# A minibinder at the strand edge of an M10 metallopeptidase

The target was a Nitrospirales protein containing a peptidase M10 metallopeptidase domain, and the sequence used may represent only one domain of it. The site comprised a β-strand, a neighbouring helix and several surrounding loops rich in aromatic residues.

Target sequence: MRGKILTAAYVLVALGLLTLNAQVLDAHQWGSWHWDKRTLGMYYWGSHQTQAKASVQDWDSHTDLSLPTKSSHTDISVFGQNSGATGWAGLASIKSYEFDWWHKWCWCRIKHAHAQYNSYYGYSNSNAQGVFCQEVGHTFGLDHSNTNGCMAKGYYSPSSNVSNSHNWSDINSMY

Starting binder, 63 residues: MIEKIAEYRGYDVYFDIDDDGRSAYLYAVKKDGSGFRVFDLVSPDDPDAVLKHFKKIVDEEDQ

Predicted starting complex, target first:
């Protein structure tokens, strides 16, 4: 019984350490979250569509992804809405997913995602584009990064409302 | 600095504030690895307000 208890304790500690490390991952990628394709249909609605489209065009023009506009939701919806005094300015959501038995062997293949901007707080158009840029990047599976650009953890500025070469490298290595 | 601040309906919820205190984030990660949300906060001062909104979103989705 003593050896079985110690063995179970080591496994639980090791699993706890693994889950802790997985939860505090690389600031560039969210675990294994990915799309199983490089062409993602983009649907725009709500407010600030000029900024939403500019953010997506920035990703499209610099990465191996193809991000065509669709007339309704297919893969990713990108939208602005006055959500009120919620405490957040941007929100990225994985709305549905599937098991990926061929590539990752996990429940991590993205099927539907949303990238949202909350217009309640009245950001400038430049900063609103930066919020869209970051939320769209999250829908590709990117985490925040320690480099300049829209995926940066820091405060938005004109130089950070677009993606950067580090972000493009991450995307191109993932896809 | 990342801190786990809640568990709710199968999600682990983390609060992350950058070293300069200028930006804050709330992450909601499904424990089974099947769901994910990230909230870009306007301020580090009240993560509980954002957490309440997250709980409302999840409650509405489960209806």
């Amino acid at each position: 019984m003593r050896g079985k208890i110690l063995t179970a304790a080591y496994v639980l500690v090791a699993l706890g350490l693994l889950t802790l490390n997985a939860q505090v991952l690389d600031a560039h990628q969210w675990g294994s979250w990915h799309w199983d394709k490089r062409t993602l249909g983009m649907y725009y609605w709500g407010s600030h569509q000029t900024q939403a489209k500019a953010s997506v065009q920035d990703w499209d023009s610099h990465t191996d992804l193809s991000l065509p506009t669709k007339s309704s939701h297919t893969d990713i919806s990108v939208f602005g809405q006055n959500s009120g005094a919620t405490g957040w300015a941007g929100l990225a959501s994985i709305k549905s997913y599937e098991f990926d038995w061929w590539h990752k062997w996990c429940w991590c293949r993205i099927k539907h995602a949303h990238a949202q901007y909350n217009s309640y707080y009245g950001y400038s158009n430049s900063n609103a584009q930066g919020v869209f840029c970051q939320e769209v990047g999250h829908t590709f599976g990117l985490d925040h990064s320690n480099t300049n650009g829209c995926m940066a953890k820091g405060y938005y500025s004109p130089s950070s409302n677009v993606s950067n070469s580090h972000n493009w490298s991450d995307i191109n290595s993932m896809y | 600095m990342i801190e786990k601040i809640a568990e709710y309906r199968g999600y682990d919820v983390y609060f992350d504030i950058d070293d300069d205190g200028r930006s804050a984030y709330l992450y909601a990660v499904k424990k089974d690895g099947s769901g994910f949300r990230v909230f870009d906060l306007v301020s580090p001062d009240d993560p509980d307000a954002v957490l309440k909104h997250f709980k409302k979103i999840v409650d509405e989705e489960d209806q």

All structures and changes in binding described here were computed predictions, and none was measured.

In the starting model, the binder's fourth strand paired with the target strand running from Ala89 to Lys95. The binder's second and third strands faced target His144 and Lys153, while its helix lay against the target loop from Thr86 to Trp88.

## The rim of the interface

The first mutant combined Ser23Tyr, Ser34Thr and Leu41Ser. Binder Ser23 had hydrogen-bonded to the backbone of target Gly154 and Ser34 to target Tyr97, while Leu41 only grazed target Gly87 and Trp88. The mutant showed reduced predicted binding. Tyr23 lay against target Gly154 and Tyr155 without the old hydrogen bond, Thr34 kept its partner, and Ser41 bonded to the backbone of target Tyr155. The binder also shifted, parting its Tyr27 from target His144, which may have outweighed the new contacts.

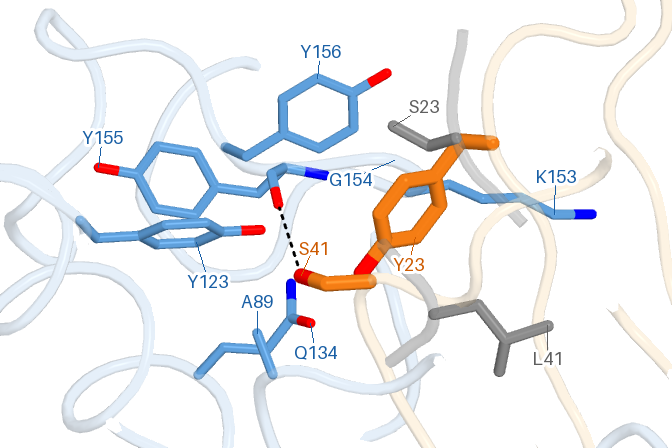
Ser23Tyr and Leu41Ser near target Ala89, Gly154 and Tyr155, with old side chains in gray, new ones in orange and target residues in blue. These views use one predicted model apiece and draw its polar contacts as dashes; the text follows the consensus of the predictions, so the two can differ.

Asp16Gln and Leu41Glu, again made on the starting design, altered an aspartate salt-bridged to target Lys153 and the same loosely engaged leucine. Of the two designs, the better predicted binder was the starting one. Glu41 reached target Ala89, Tyr123 and Tyr156, but neutral Gln16 could not form the salt bridge, and binder Val42 let go of target Gly87. Either loss could have mattered.

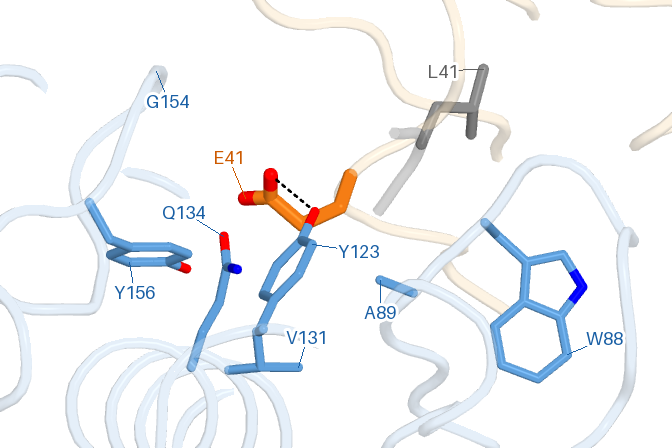
Leu41Glu among target Ala89, Tyr123 and Tyr156.

Asp18Val and Ser34Tyr changed two binder loop residues, one skimming target Lys153 and Gly154, the other bonded to target Tyr97. With this pair, the modelled association seemed to hold, and the starting design was retained. Val18 leaned on target Lys153 as the salt bridge from binder Asp16 disappeared, and Tyr34 stayed against target Tyr97, suggesting a roughly even trade.

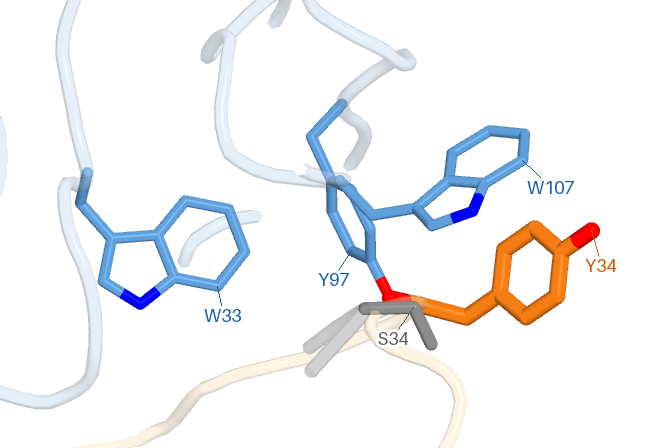
Ser34Tyr beside target Trp33, Tyr97 and Trp107.

## The paired strands

Phe39Val, made alone, shortened a fourth-strand side chain that had rested on target Trp88 and Leu91. The predicted outcome for engagement of the target was a loss. The binder could no longer be placed reliably, leaving no new contacts to inspect. Valine suits a strand, but it was probably too small to cover the surface under the ring.

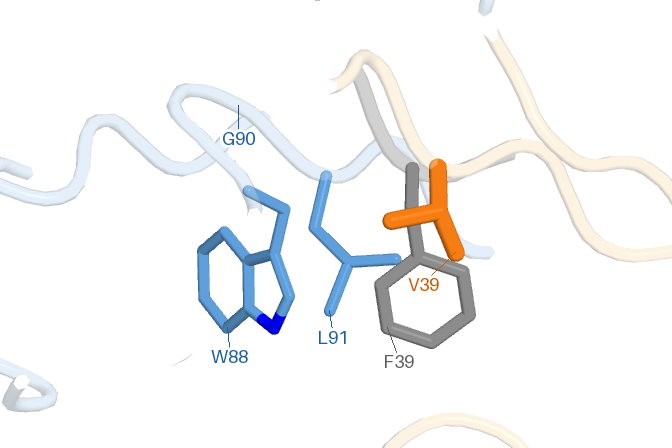
Phe39Val with target Trp88, Gly90 and Leu91.

The next mutant carried Val38His, Phe39Leu and Glu61Tyr. Besides that ring, it replaced a valine nestled against target Ala92 and His138 and a glutamate paired with target Lys95. It showed greatly reduced binding in the prediction, with no dependable bound arrangement. A bulkier polar group at position 38, the missing ring and the lost charge were all plausible causes.

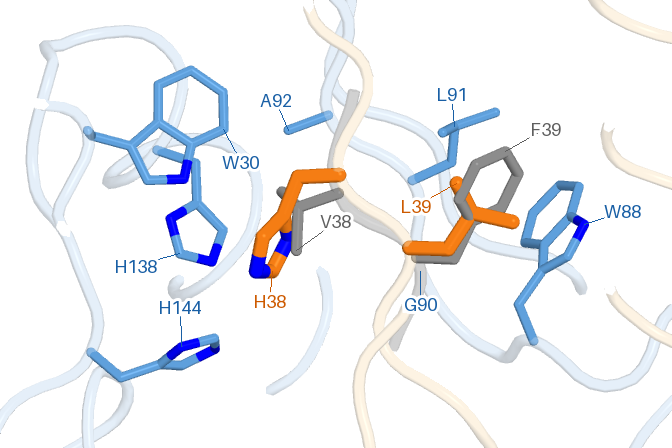
Val38His and Phe39Leu near target Trp88, Leu91, Ala92 and His138.

Tyr25Ser, Phe36Ile and Val38Ile came together. Binder Tyr25 had lain against target His144 and Lys153, Phe36 against target Trp30, Trp33 and Ile94, and Val38 against target Ala92 and His138. Between this mutant and the starting design, the better predicted binder was by far the mutant, which became the best design so far.

Ser25 now hydrogen-bonded to target His144, and nearby binder Tyr27 gained a bond to target Asp143. Ile38, one carbon larger than valine, reached target Trp30 while staying on His138. Ile36 gave up the ring's packing but kept its backbone bond to target Ile94. Trimming two aromatics may have let the sheet settle more snugly, although this mutant alone could not divide the credit.

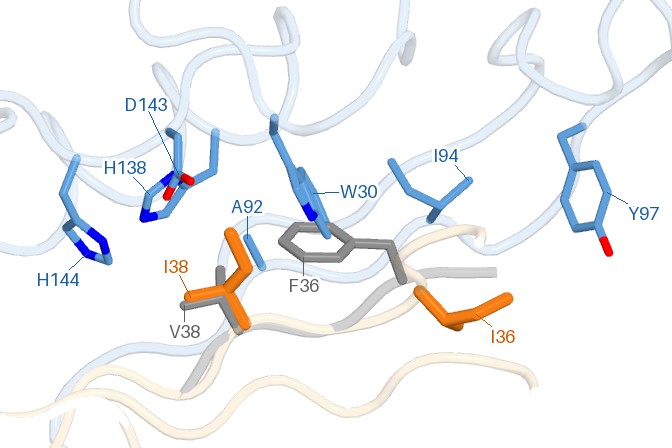
Val38Ile and Phe36Ile among target Trp30, Ala92, Ile94 and His138.

On that new background came Tyr27Phe, Phe39Ile and Glu61Asp. Binder Tyr27 had bonded to target Asp143 and His144, Phe39 had covered target Trp88 and Leu91, and Glu61 had paired with target Lys95. With these changes, the predicted association seemed to deteriorate sharply, and the binder's position became uncertain. Each looked conservative, yet together they removed a hydroxyl, a ring and some of an acid's reach, any of which might have been needed.

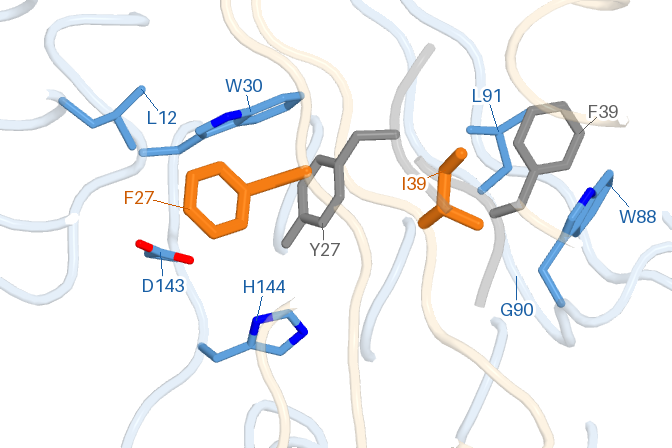
Phe39Ile and Tyr27Phe with target Trp88, Leu91, Asp143 and His144.

## The fourth strand and its flanks

Asp18Asn, Val42Leu and Ile57Leu followed. Binder Asp18 and Ile57 had only brushed target Lys153 and Leu91, respectively, whereas Val42 sat among target Gly87, Trp88, Ala89 and Tyr121. The computed outcome was a large loss. Asn18 bonded to the backbone of target Lys153, Leu57 found no lasting partner, and Leu42 exchanged target Trp88 for Tyr123. Leucine may have fitted that loop less well than compact valine, but the contacts did not clearly explain so large a drop.

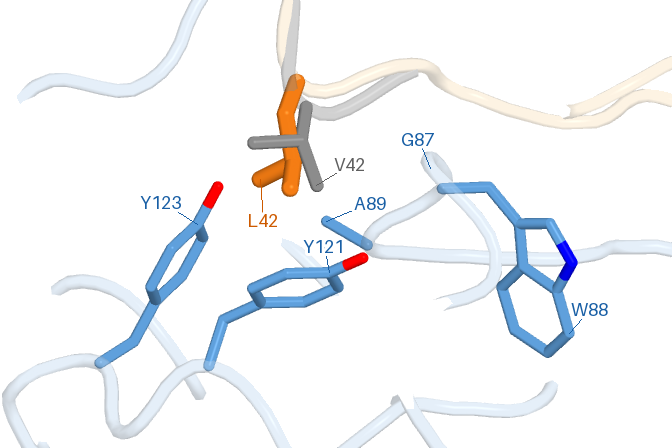
Val42Leu among target Gly87, Trp88, Tyr121 and Tyr123.

Another mutant joined Gly35Leu, Arg37Trp and Val50His. Binder Gly35 had bonded through its backbone to target Trp33, Arg37 had lain across target Leu91 and Ser93 near the like charge of Lys95, and Val50 had touched target Gly87. The mutant showed much weaker predicted binding. Those contacts survived, the charge repulsion was gone, and Leu35 added target Trp30, so the contacts offered no explanation.

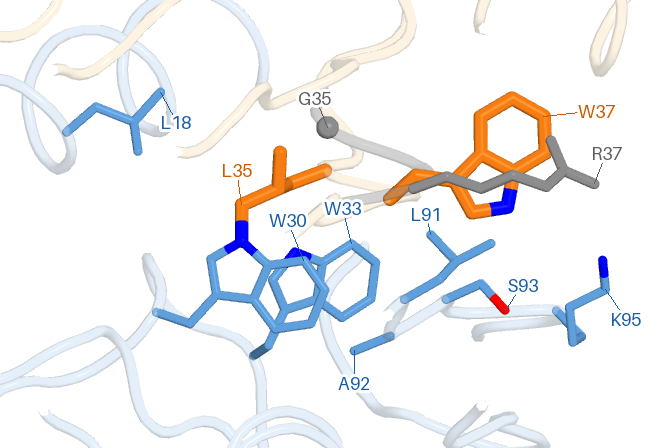
Arg37Trp and Gly35Leu near target Trp30, Trp33, Leu91 and Ser93.

Ile38Thr singled out the binder side chain lodged against target Trp30 and His138. Of the two designs, the best so far was predicted to bind much better. Thr38 kept both neighbours and even hydrogen-bonded to the tryptophan, while binder Gly35 lost its bond to target Trp33. A hydroxyl was probably poor compensation for lost hydrocarbon beside these rings, since burying it means stripping away its water.

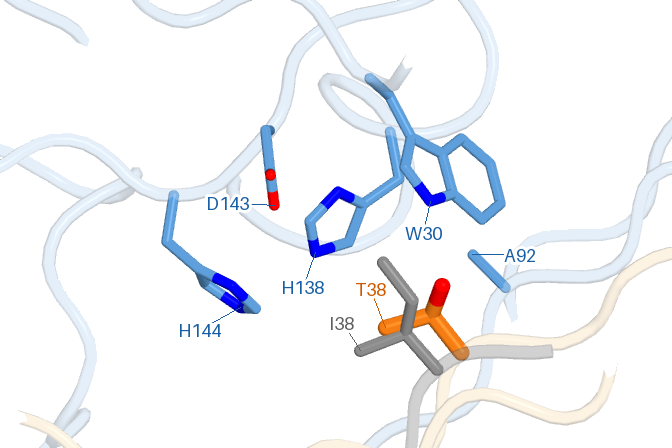
Ile38Thr beside target Trp30, Ala92 and His138.

Asp16Tyr, Ile38Trp and Phe39Leu replaced the binder's partner for target Lys153, that same isoleucine, and the ring over target Trp88 and Leu91. With all three, the modelled association seemed to deteriorate severely, and no trustworthy placement emerged. Tryptophan may have been too large for position 38, though the salt bridge and the phenyl ring were removed along with it.

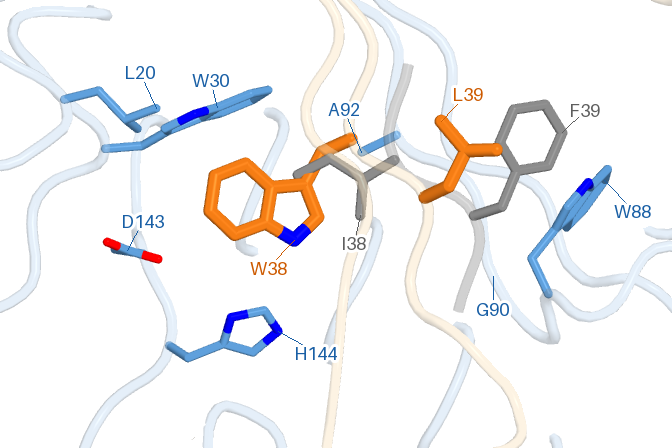
Ile38Trp and Phe39Leu with target Trp30, Trp88, Ala92 and His144.

## Around target Trp88 and His144

His53Ile changed a residue of the binder's helix that had touched target Thr86 and Trp88 and hydrogen-bonded to the latter. The predicted outcome for engagement was a large loss. Ile53 retained only target Thr86, and binder Val42 came away from target Gly87. Releasing the tryptophan probably loosened the hold on this whole target loop.

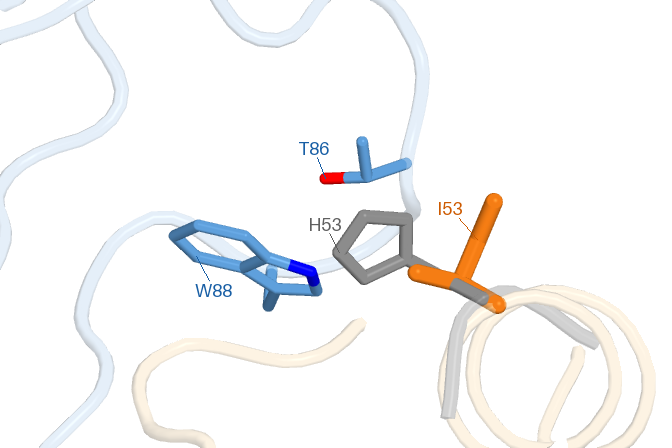
His53Ile beside target Thr86 and Trp88.

Ile17Val shortened a binder residue that scarcely met target Lys153, while Ser25Tyr restored the original ring in place of the serine bonded to target His144. This mutant showed greatly reduced predicted binding. Val17 had no persistent contact. Tyr25 returned to target His144 and Lys153, while binder Asp16 lost its salt bridge and binder Tyr27 lost target Asp143. This suggested that the ring obstructed its neighbours, in keeping with the earlier gain, although position 25 was never changed alone.

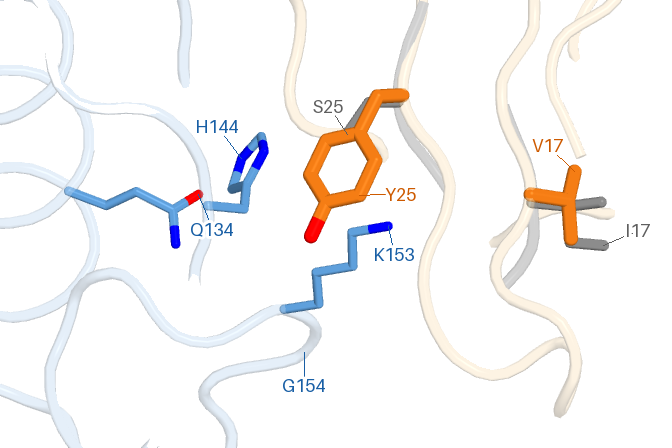
Ser25Tyr and Ile17Val near target His144, Lys153 and Gly154.

Asp16Glu, Arg37Lys and His53Phe altered the acid paired with target Lys153, the arginine across target Leu91 and Ser93, and the histidine bonded to target Trp88. Neither this mutant nor the best design so far was the better predicted binder, so the changes were not kept. Glu16 preserved the salt bridge, and Lys37 lost its packing but stayed near target Lys95. Phe53 lay against target Thr86 and Trp88, where ring contact may have stood in for the hydrogen bond.

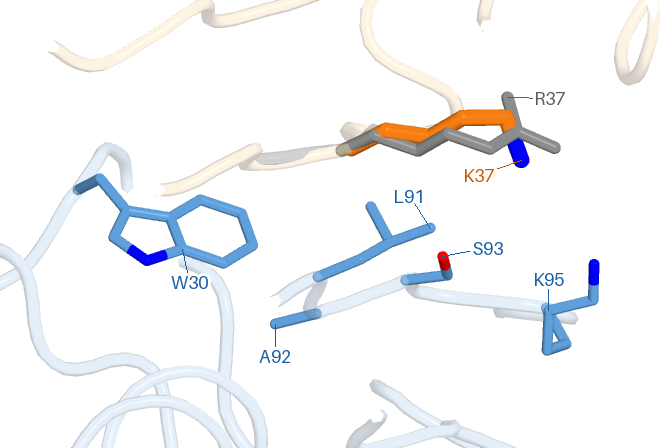
Arg37Lys with target Leu91, Ser93 and Lys95.

Phe39Glu put an acid in place of the binder ring covering target Trp88 and Leu91. With it, the computed association seemed to deteriorate greatly, and the complex could not be modelled with confidence. A carboxylate would be costly to bury on that nonpolar patch, which probably compounded the loss of the ring.

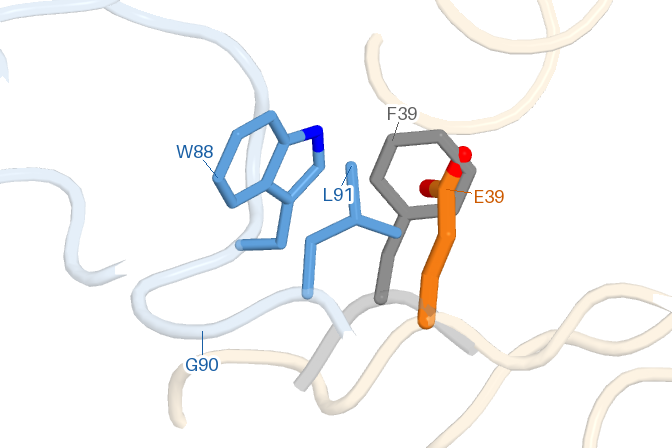
Phe39Glu beside target Trp88, Gly90 and Leu91.

His53Ser placed a small polar residue where the binder's histidine had met target Thr86 and Trp88. The predicted outcome was an improvement, and this mutant became the best design so far. Ser53 still touched the threonine and hydrogen-bonded to the tryptophan, perhaps with less crowding. Histidine, phenylalanine and serine had each engaged target Trp88 in some way, whereas isoleucine had not.

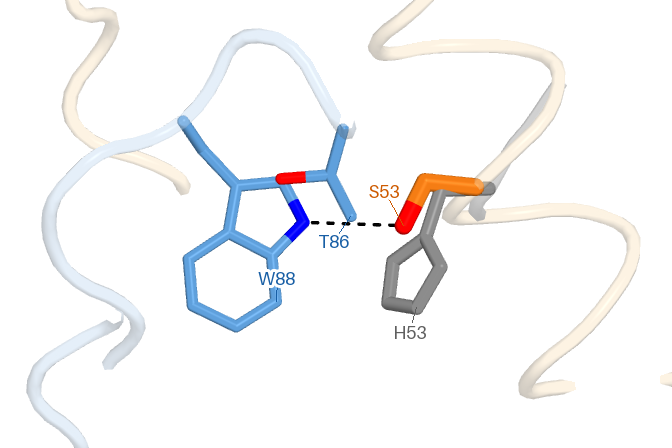
His53Ser with target Thr86 and Trp88.

## The outer loops and the ends of the strand

Ser23Gln lengthened a binder residue that by now lay against target Lys153 and Gly154 and bonded to the lysine's backbone. The mutant showed reduced predicted binding. Gln23 kept both neighbours but moved its hydrogen bond to the backbone of target Gly154. A short side chain may have suited this close approach better, consistent with the earlier mutant carrying tyrosine here.

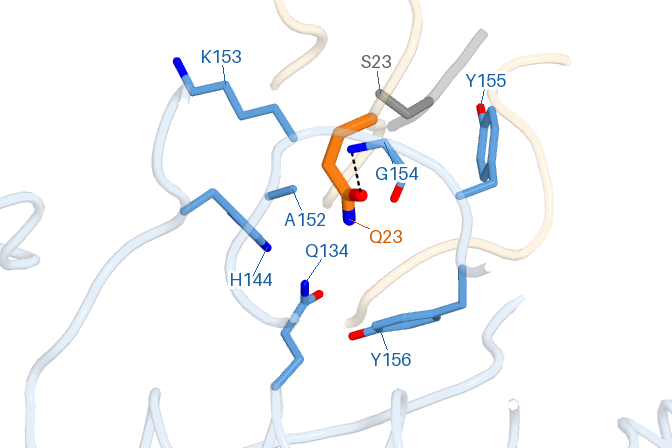
Ser23Gln near target Lys153, Gly154 and Tyr155.

Leu41His and Val42Ala changed adjacent binder residues, the leucine marginally engaged and the valine seated among target Gly87, Trp88, Ala89 and Tyr121. Between this mutant and the best design so far, the prediction favored neither, and the pair was not carried forward. His41 hydrogen-bonded to target Gln134 and Tyr156, while Ala42 nearly left the surface and binder Val50 lost its hold on target Thr86 and Gly87. The gains and losses apparently cancelled.

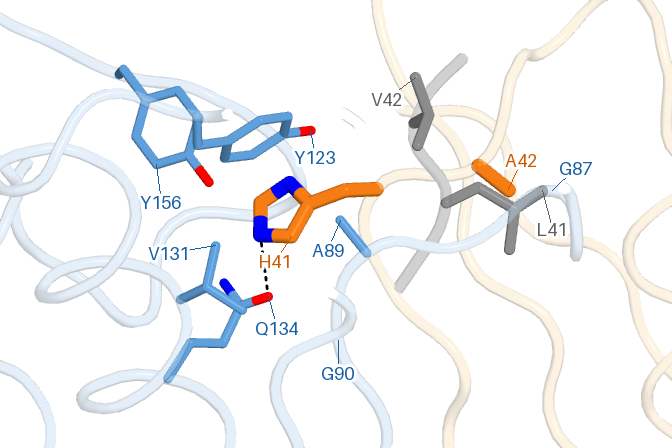
Leu41His and Val42Ala among target Gly87, Ala89, Gln134 and Tyr156.

Gly35Ser and Arg37Lys replaced a binder glycine that skimmed target Ile94 and Tyr97 and the arginine lying on target Leu91 and Ser93 near Lys95. With these changes, the predicted association seemed to improve, and both were kept. Ser35 made only glancing contacts, Lys37 rested on target Ser93 clear of the like charge, and binder Arg22 gained a hydrogen bond to target Tyr155. Reduced repulsion may have helped, since Lys37 had stayed near target Lys95 in the earlier mutant that brought no gain, but neither change was tested alone.

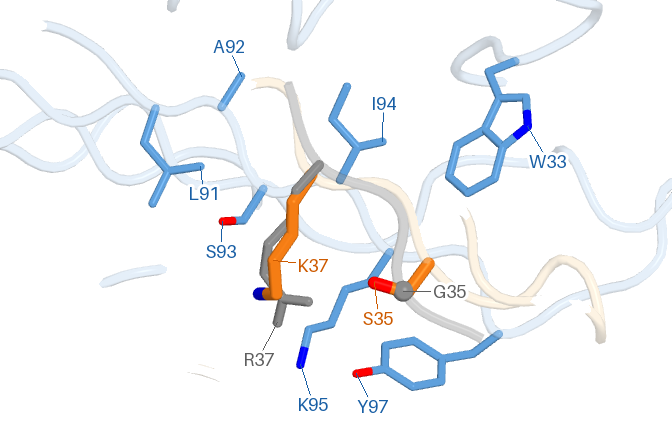
Arg37Lys and Gly35Ser near target Trp33, Ser93, Ile94 and Lys95.

## The whole interface

The best design overall carried Tyr25Ser, Gly35Ser, Phe36Ile, Arg37Lys, Val38Ile and His53Ser, and was predicted to bind far better than the start, with a confidently modelled interface.

Final binder: MIEKIAEYRGYDVYFDIDDDGRSASLYAVKKDGSSIKIFDLVSPDDPDAVLKSFKKIVDEEDQ

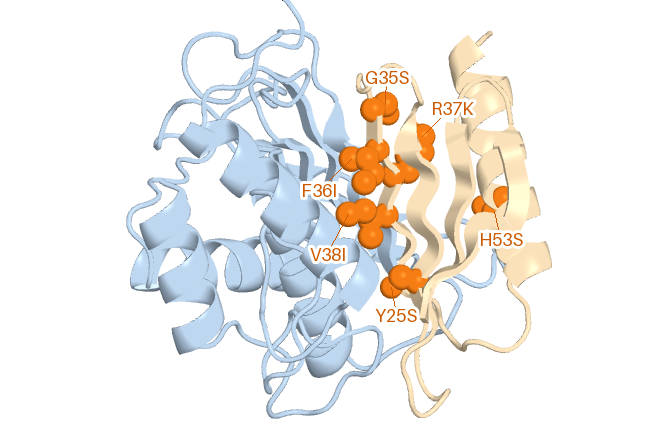
The final complex, with the target in pale blue, the binder in pale orange and side chains that differ from the start as orange spheres.

The predictions favored a binder that paired with the target's strand, using backbone bonds from positions 36, 38 and 40 to target Ile94, Ala92, Gly90 and Ala89. The clearest side-chain preferences were phenylalanine at 39, over target Trp88 and Leu91, and a medium-sized hydrophobe such as isoleucine at 38, against target His138. Every mutant that replaced Phe39 fared worse, as did those with polar or very large residues at 38. Binder Asp40 bonded to target His138 and His144 in the final model, but was never varied.

Around that core, the predictions favored serine at binder position 23 and a residue at 53 that engaged target Trp88, with serine the best tried. Combined changes gave weaker support to serine at 25, isoleucine at 36, serine at 35 together with lysine at 37, valine at 42, an acid at 16 for target Lys153, and tyrosine at 27 for target Asp143 and His144. They argued against adding bulk at 23 or 25 and against loosening the hold on the target loop from Thr86 to Trp88. Extra contacts at the rim brought no predicted gain when established ones were lost in exchange.